Side-chain swaps in a minibinder against a NifU domain protein

The target was a nitrogen-fixing NifU domain protein from Candidatus Parvarchaeota, possibly a single domain of the full protein. Its site combined helical surface with neighbouring loops and presented both hydrophobic and charged side chains to a 67-residue minibinder.

Target sequence: MEDDKFYELVELYRNPEHYGKLSKYNYSENGYSPSCGDKFSVYLDVENGIVKDASFDGKGCVISTVSLSKLCSFLIGKPLKEIEKMELKDVESLLGIEDISISRVKCATVGLDAVKKVYKEVKGS

Starting binder: QNRFVFESEKELLEDIKDFIFIYRNFKKKGKLKSEKAKEYLIEILKELAENFKDFKEEKLEKIIKKL

Modelled complex:
Amino acid sequence: MEDDKFYELVELYRNPEHYGKLSKYNYSENGYSPSCGDKFSVYLDVENGIVKDASFDGKGCVISTVSLSKLCSFLIGKPLKEIEKMELKDVESLLGIEDISISRVKCATVGLDAVKKVYKEVKGS
Amino acid sequence: QNRFVFESEKELLEDIKDFIFIYRNFKKKGKLKSEKAKEYLIEILKELAENFKDFKEEKLEKIIKKL
Repeated sequence: MEDDKFYELVELYRNPEHYGKLSKYNYSENGYSPSCGDKFSVYLDVENGIVKDASFDGKGCVISTVSLSKLCSFLIGKPLKEIEKMELKDVESLLGIEDISISRVKCATVGLDAVKKVYKEVKGS
Repeated sequence: QNRFVFESEKELLEDIKDFIFIYRNFKKKGKLKSEKAKEYLIEILKELAENFKDFKEEKLEKIIKKL
């Protein structure tokens, strides 16, 4: 049922998947959302261009927390370079929501922006 | 679960607003067919408010009435 997606997001905030610093990672970056003072760190284990594992920690609002959790789940097993073309609409798709309000855009994209910074680091090495 | 620990009323209200935004987004899309989703939202908002001292019950009731 479509109600299940709503319940999933609420429960994901209660118990986010991929929360906590990885025991093994080679890249990390910070993410900030100025509007509500969100502060997150993202951790990636990237091997041969593939995201082997991903996690985040920190504190933030509901939107930033569920967005980070969903992004980590999406990335695991995929080429990191896929992040290069991802935009707000892709985060909306991961969440199953539309028309994220202007005040929530930074919250929704805090994880995306951090992982894009990781990709720039990987590319430059 | 302790994600509902707030240091300010502003933090509580931001979480309340985000949950309402998510609920309304799914409702607007015709994705919420039963009253169970609304009842669950209300339960969550009450739980959020219980974890912040001095948040007025009447303020929460006004928020719920707008749903």

All structures were computed, and every statement about binding rests on a score predicted for the interface, not on a measurement.

The binder's first helix lay along target F6, V10, Y13, V62 and I63, while its loops and second helix met the surrounding surface. In each round, swaps were made in the current lead, initially the starting binder, and the result was compared with that lead. Swaps always name binder residues.

1. L32V and A37P left predicted affinity about the same, and neither was kept. The shorter V32 lost the leucine's contact with target F6 and only grazed D3. Proline, which has no backbone NH, gave up the hydrogen bond from position 37 to target Y7 and rested against D3. Binder L41 gained contact with F6, perhaps compensating.

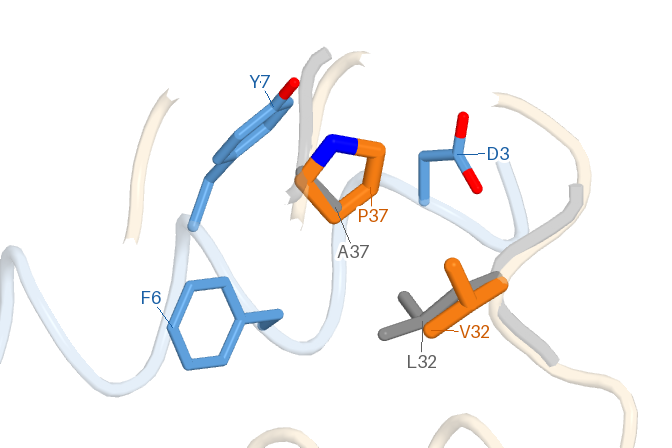
A37P and L32V beside target D3, F6 and Y7, with old side chains in gray, new ones in orange and target residues in blue. Here and below, any dashes link polar atoms that lie close in one sampled model; the text counts only contacts that most of the models share.

2. With F19E and K29R, the design was level with the current lead by the score. In the first helix, F19 had covered target V10, Y13 and V62, whereas glutamate reached only V62. R29 added a salt bridge to target E98 and a hydrogen bond to the G96 backbone, so a polar gain may have offset a hydrophobic loss. The lead stayed.

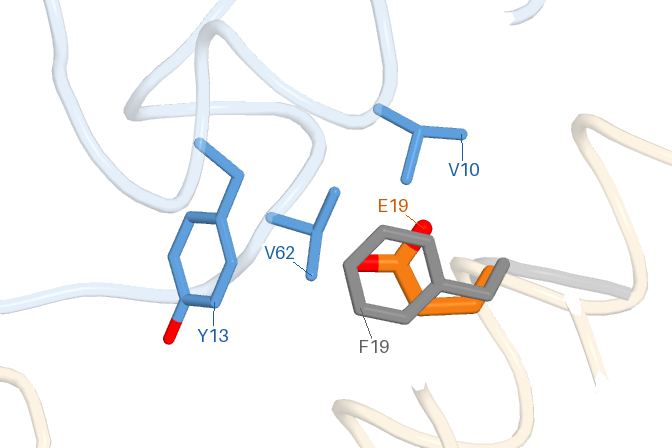
F19E with target V10, Y13 and V62.

3. K28R, K31M, A37M and I44M made no appreciable difference to predicted affinity and were set aside. M37 spread over target M1, D4, F6 and Y7, and M44 reached target R14 as well as V10. However, position 31 lost its backbone hydrogen bond to target D3, and position 28 had no steady contact in either form. Wider coverage brought no net benefit.

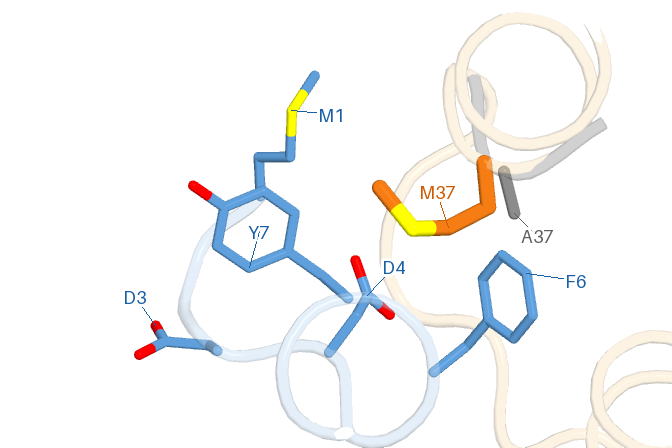
A37M among target M1, D3, D4, F6 and Y7.

4. The design carrying F19N and E47R was predicted to bind worse and was dropped. The small, polar N19 only skimmed the target patch that phenylalanine had covered. In the second helix, E47 had formed a salt bridge with target R14, and arginine put a like charge there instead. Repulsion was a plausible cause, especially as round 2 had tolerated a polar residue at 19, but the swaps were not tested separately.

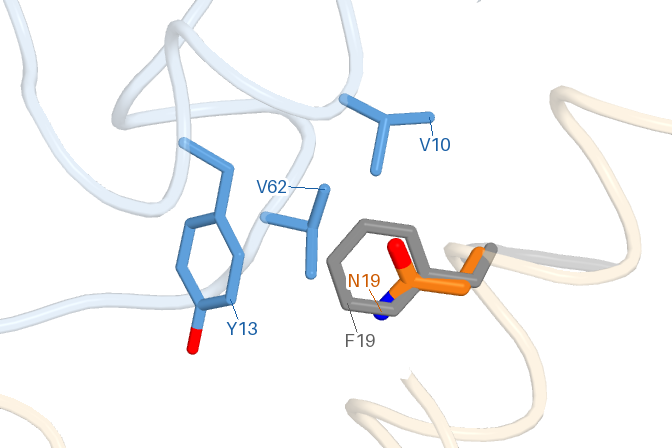
F19N facing target V10, Y13 and V62.

5. Predicted affinity held steady with F19L and I44W, so the lead was unchanged. Leucine kept hydrophobic contact with target V10 and V62 but let go of Y13. The large W44 reached Y13 and R14 on the target and hydrogen-bonded to the V10 backbone, possibly filling in for the missing ring.

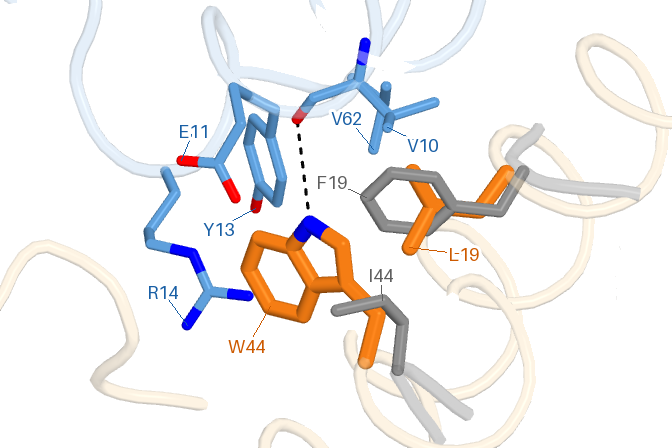
F19L and I44W near target V10, E11, Y13, R14 and V62.

6. I22F, F26E, K29F and I44A together were inferior by the score and were discarded. F26 had sat among target K5, F6, L9, G96 and I97. Glutamate made backbone hydrogen bonds there but lost L9, G96 and I97 and brought its charge near target D4. A44 largely withdrew from target V10. These losses may have outweighed the wider contacts of F22 and F29.

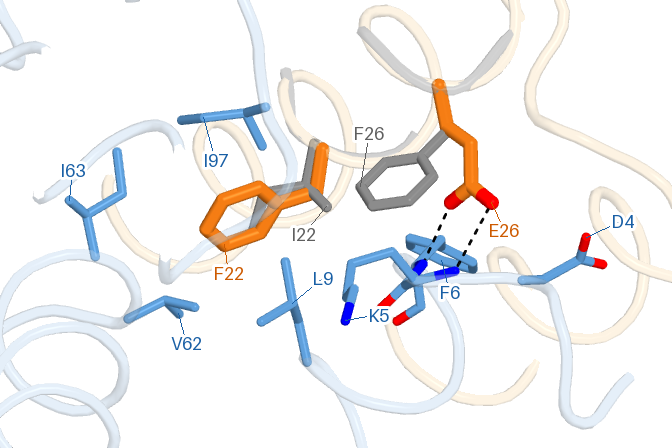
F26E and I22F with target D4, K5, F6, L9, V62, I63 and I97.

7. R3P and K29S gave a design expected to bind about as well as the current lead, which remained in place. P3, in the opening loop, still lay against target Y13 and R14 but lost P16 and T65. S29 scarcely reached target E98, which the lysine had touched. Neither long basic side chain appeared essential.

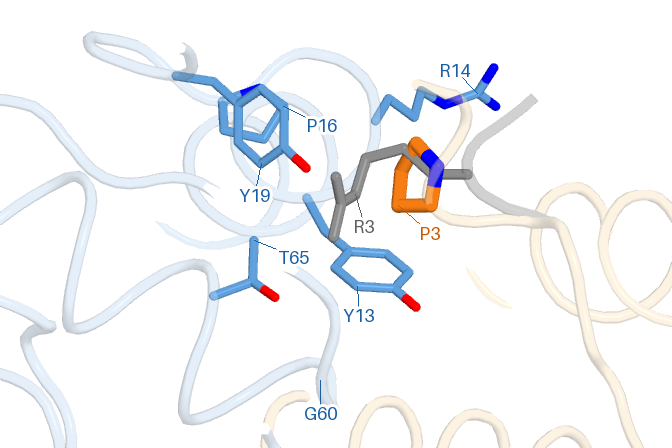
R3P near target Y13, R14, P16, Y19, G60 and T65.

8. Predicted affinity increased with E14R and K29S, and this design became the current lead. Binder E14 had made no steady target contact. Arginine extended from the first helix to target C36 and C61 and hydrogen-bonded to the C36 backbone, a job suited to its long reach and donor-rich tip. S29 again only brushed target E98 and had brought no gain in round 7, making E14R the likelier contributor.

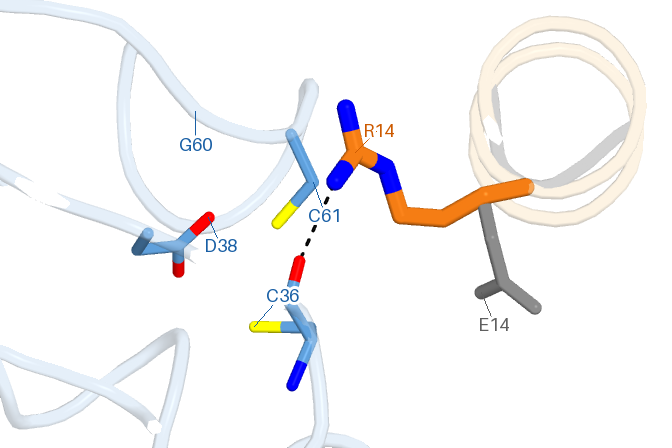
E14R beside target C36, D38, G60 and C61.

9. F26D, S29N, K33N and E47D produced what was expected to be a weaker binder, and none was retained. D26 kept target K5 and F6 but lost L9, G96 and I97, echoing the glutamate of round 6. N33 lost a backbone hydrogen bond to target D3. Since D47 preserved the salt bridge to target R14 and position 29 changed little, suspicion fell on positions 26 and 33.

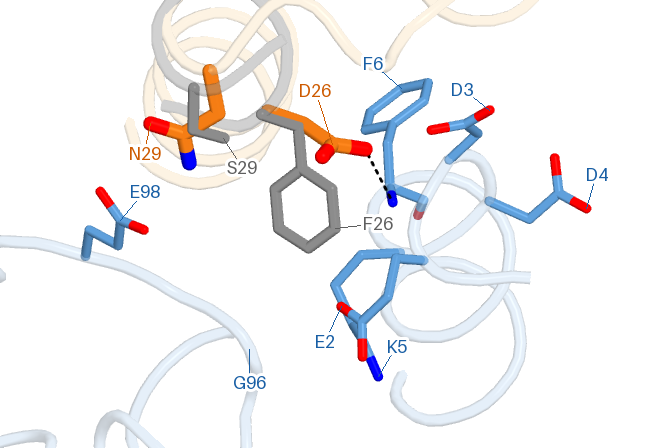
F26D and S29N with target E2, D3, D4, K5, F6, G96 and E98.

10. Predicted affinity decreased with R3E, F19V, F21L and L32F, leaving the lead as it was. E3 made no steady contact, and V19 retained only target V62. F21 had lain against target I63, I97, I100 and R104, but leucine merely grazed S101 and R104. F32 kept the same partners as before. Thinner hydrophobic coverage along the first helix was one reasonable explanation.

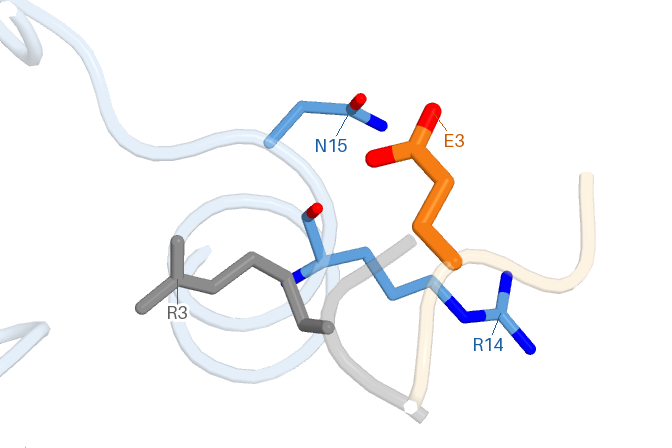
R3E near target R14 and N15, with the old binder laid onto the new pose.

11. The combination of R3E, F4L, L32A and L41A was predicted to bind worse and was rejected. E3 again lacked steady contact, L4 lost target R14 and A32 lost target D3, while position 41 stayed marginal. Elsewhere, binder V5 lost its hydrogen bond to target K59, and binder D18 lost those to the V62 and I63 backbone. The effect thus spread beyond the swapped positions and could not be assigned to one.

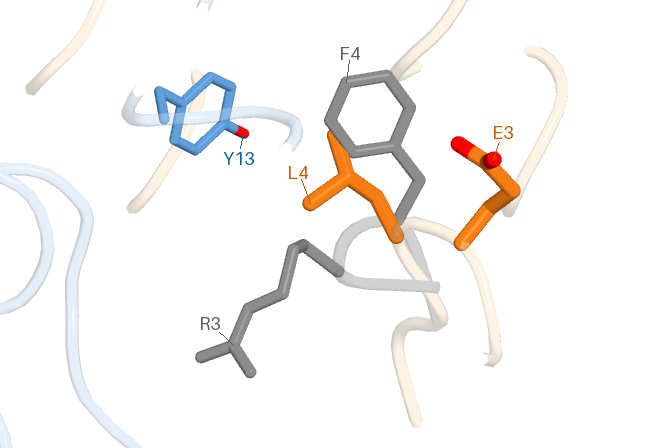
R3E and F4L near target Y13, with the old binder laid onto the new pose.

12. F19L with F26L was superior by the score, and both swaps passed into the new lead. L19 lay against target Y13 and V62, and L26 against K5, F6 and I97. Each touched less than the phenylalanine it replaced, so the contacts did not readily explain the gain. Leucine, which stays hydrophobic and suits helices, may have allowed a better fit; binder Y40 also gained a hydrogen bond to target R14.

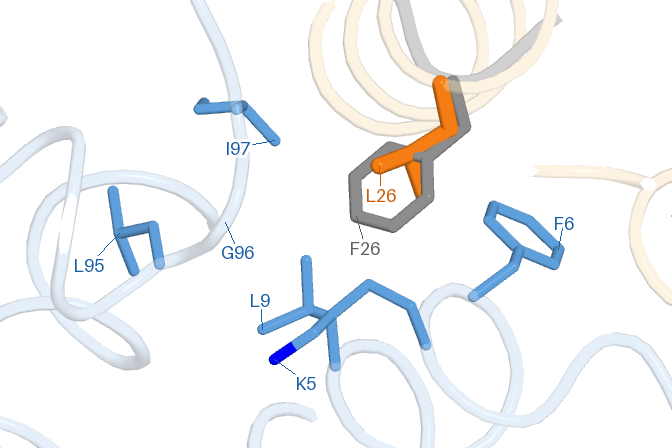
F26L among target K5, F6, L9, L95, G96 and I97.

13. No clear change in predicted affinity followed V5Y and E7D, and they were not adopted. Both sat in the opening loop next to target K59. Y5 lost the backbone hydrogen bond to that lysine, but D7 kept the salt bridge, suggesting that a shorter acid could serve.

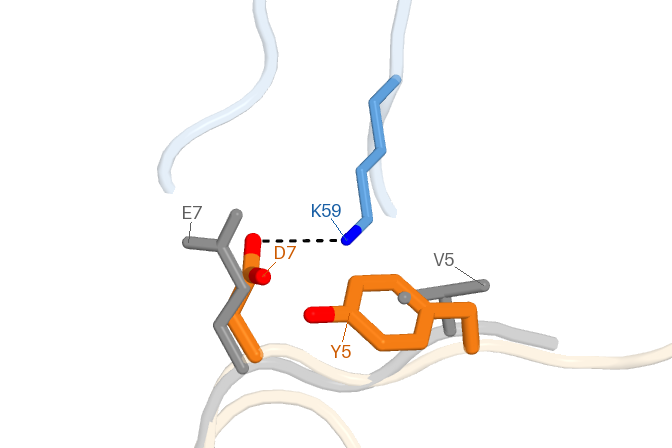
E7D and V5Y beside target K59.

14. After F4W, N25Y, K33Y and S34R, the design was inferior to the current lead by the score and went no further. W4 and Y25 reached no new partners despite their bulk. Y33 moved its backbone hydrogen bond from target D3 to D4, and R34 formed a salt bridge with D3. Meanwhile, binder K31 lost its hydrogen bond to target G96, and binder A37 left F6. Rearrangement around this loop may have cost more than the salt bridge supplied.

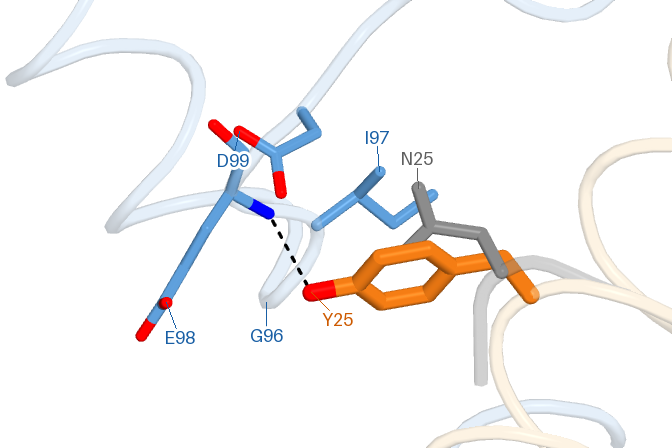
N25Y alongside target G96, I97, E98 and D99.

15. Q1N and S34Q were indistinguishable from the current lead in predicted affinity and were not carried forward. Position 1 had no steady target contact before or after. Q34 lost the serine's hydrogen bond to target D3, which therefore seemed dispensable in this setting.

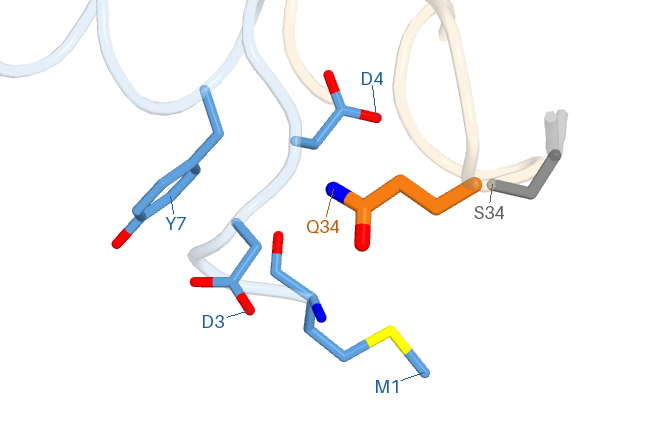
S34Q near target M1, D3, D4 and Y7.

16. R3E, L32V, S34T and E43S yielded a design predicted to bind better, and all four entered the current lead. T34 lay against target E2 and D3, hydrogen-bonding to D3 through both backbone and side chain, while V32 shifted from D3 to F6. A closer fit of this loop may have helped, though no swap was isolated. S43 made no steady contact, nor did E3, whose presence here showed that it need not have caused the declines in rounds 10 and 11.

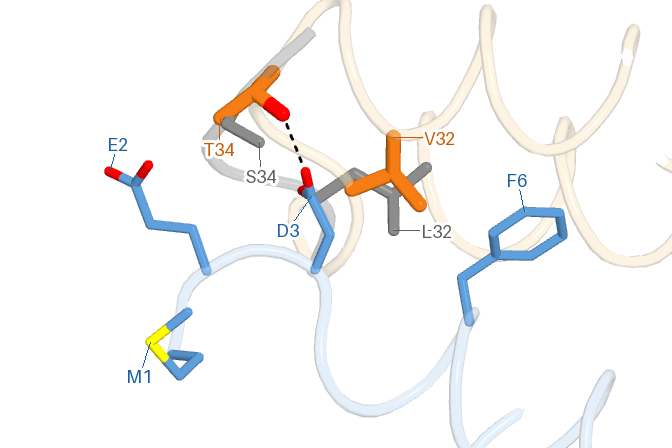
S34T and L32V with target M1, E2, D3 and F6.

17. Predicted affinity fell sharply with D18S and L41K, and the lead was retained. From the first helix, D18 had hydrogen-bonded to the backbone of target V62 and I63 and formed a salt bridge with R104. Short, neutral serine kept only a contact with V62. K41 still touched target F6 but placed a charge beside its ring, and binder V32 lost F6. Removal of the aspartate network was the likeliest cause, although the lysine may have contributed.

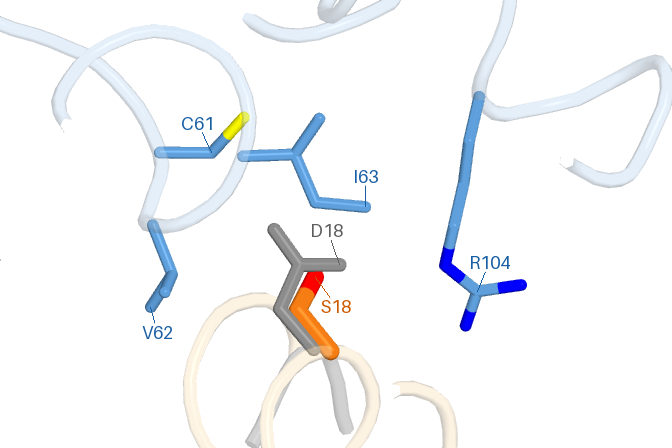
D18S facing target C61, V62, I63 and R104.

18. F21Y and F52M were expected to make neither a stronger nor a weaker binder, and the lead stood. Y21 kept its ring against target I63 and R104, trading contact with I100 for a hydrogen bond to the S101 backbone. Position 52 had no steady target contact with either residue.

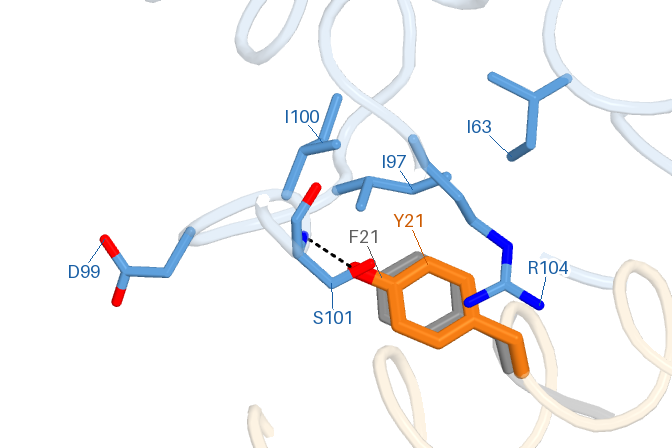
F21Y among target I63, I97, D99, I100, S101 and R104.

The best design was that of round 16, which carried R3E, E14R, F19L, F26L, K29S, L32V, S34T and E43S. It had a confidently modelled interface and was predicted to bind far better than the starting binder.

Final binder: QNEFVFESEKELLRDIKDLIFIYRNLKKSGKVKTEKAKEYLISILKELAENFKDFKEEKLEKIIKKL

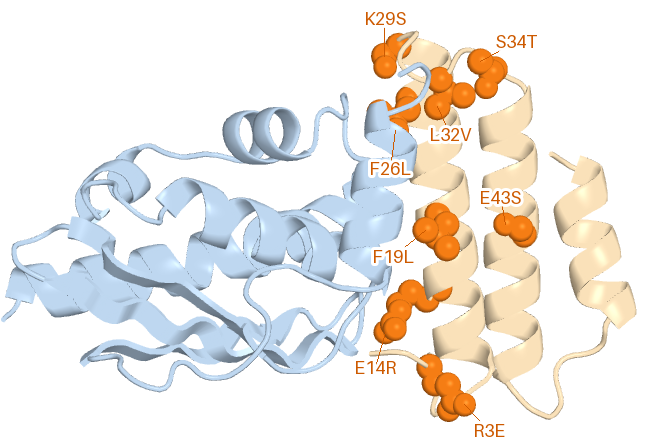
The whole final complex, with the target in pale blue, the binder in pale orange and side chains that differ from the start as orange spheres.

The predictions favored a first helix with polar anchors beside a hydrophobic face. The anchors were aspartate at binder position 18, engaging target V62, I63 and R104, and arginine at 14, reaching the target's C36 and G60 backbone. The face had leucines at 19 and 26, isoleucine at 22 and an aromatic ring at 21, together covering target F6, Y13, V62, I63 and I97. Around it, the favored design placed acids at 7 and 11 opposite target K59, an acid at 47 opposite target R14, and compact valine and threonine at 32 and 34 against target F6 and D3. Binder positions 3 and 29 tolerated varied side chains.

Although the swaps came in groups, the predictions argued most strongly against replacing binder D18 with a small neutral residue while putting a charge at 41. They also disfavored designs with an acid at 26, a positive charge at 47 or a smaller side chain at 21, and they gave no consistent reward for extra bulk.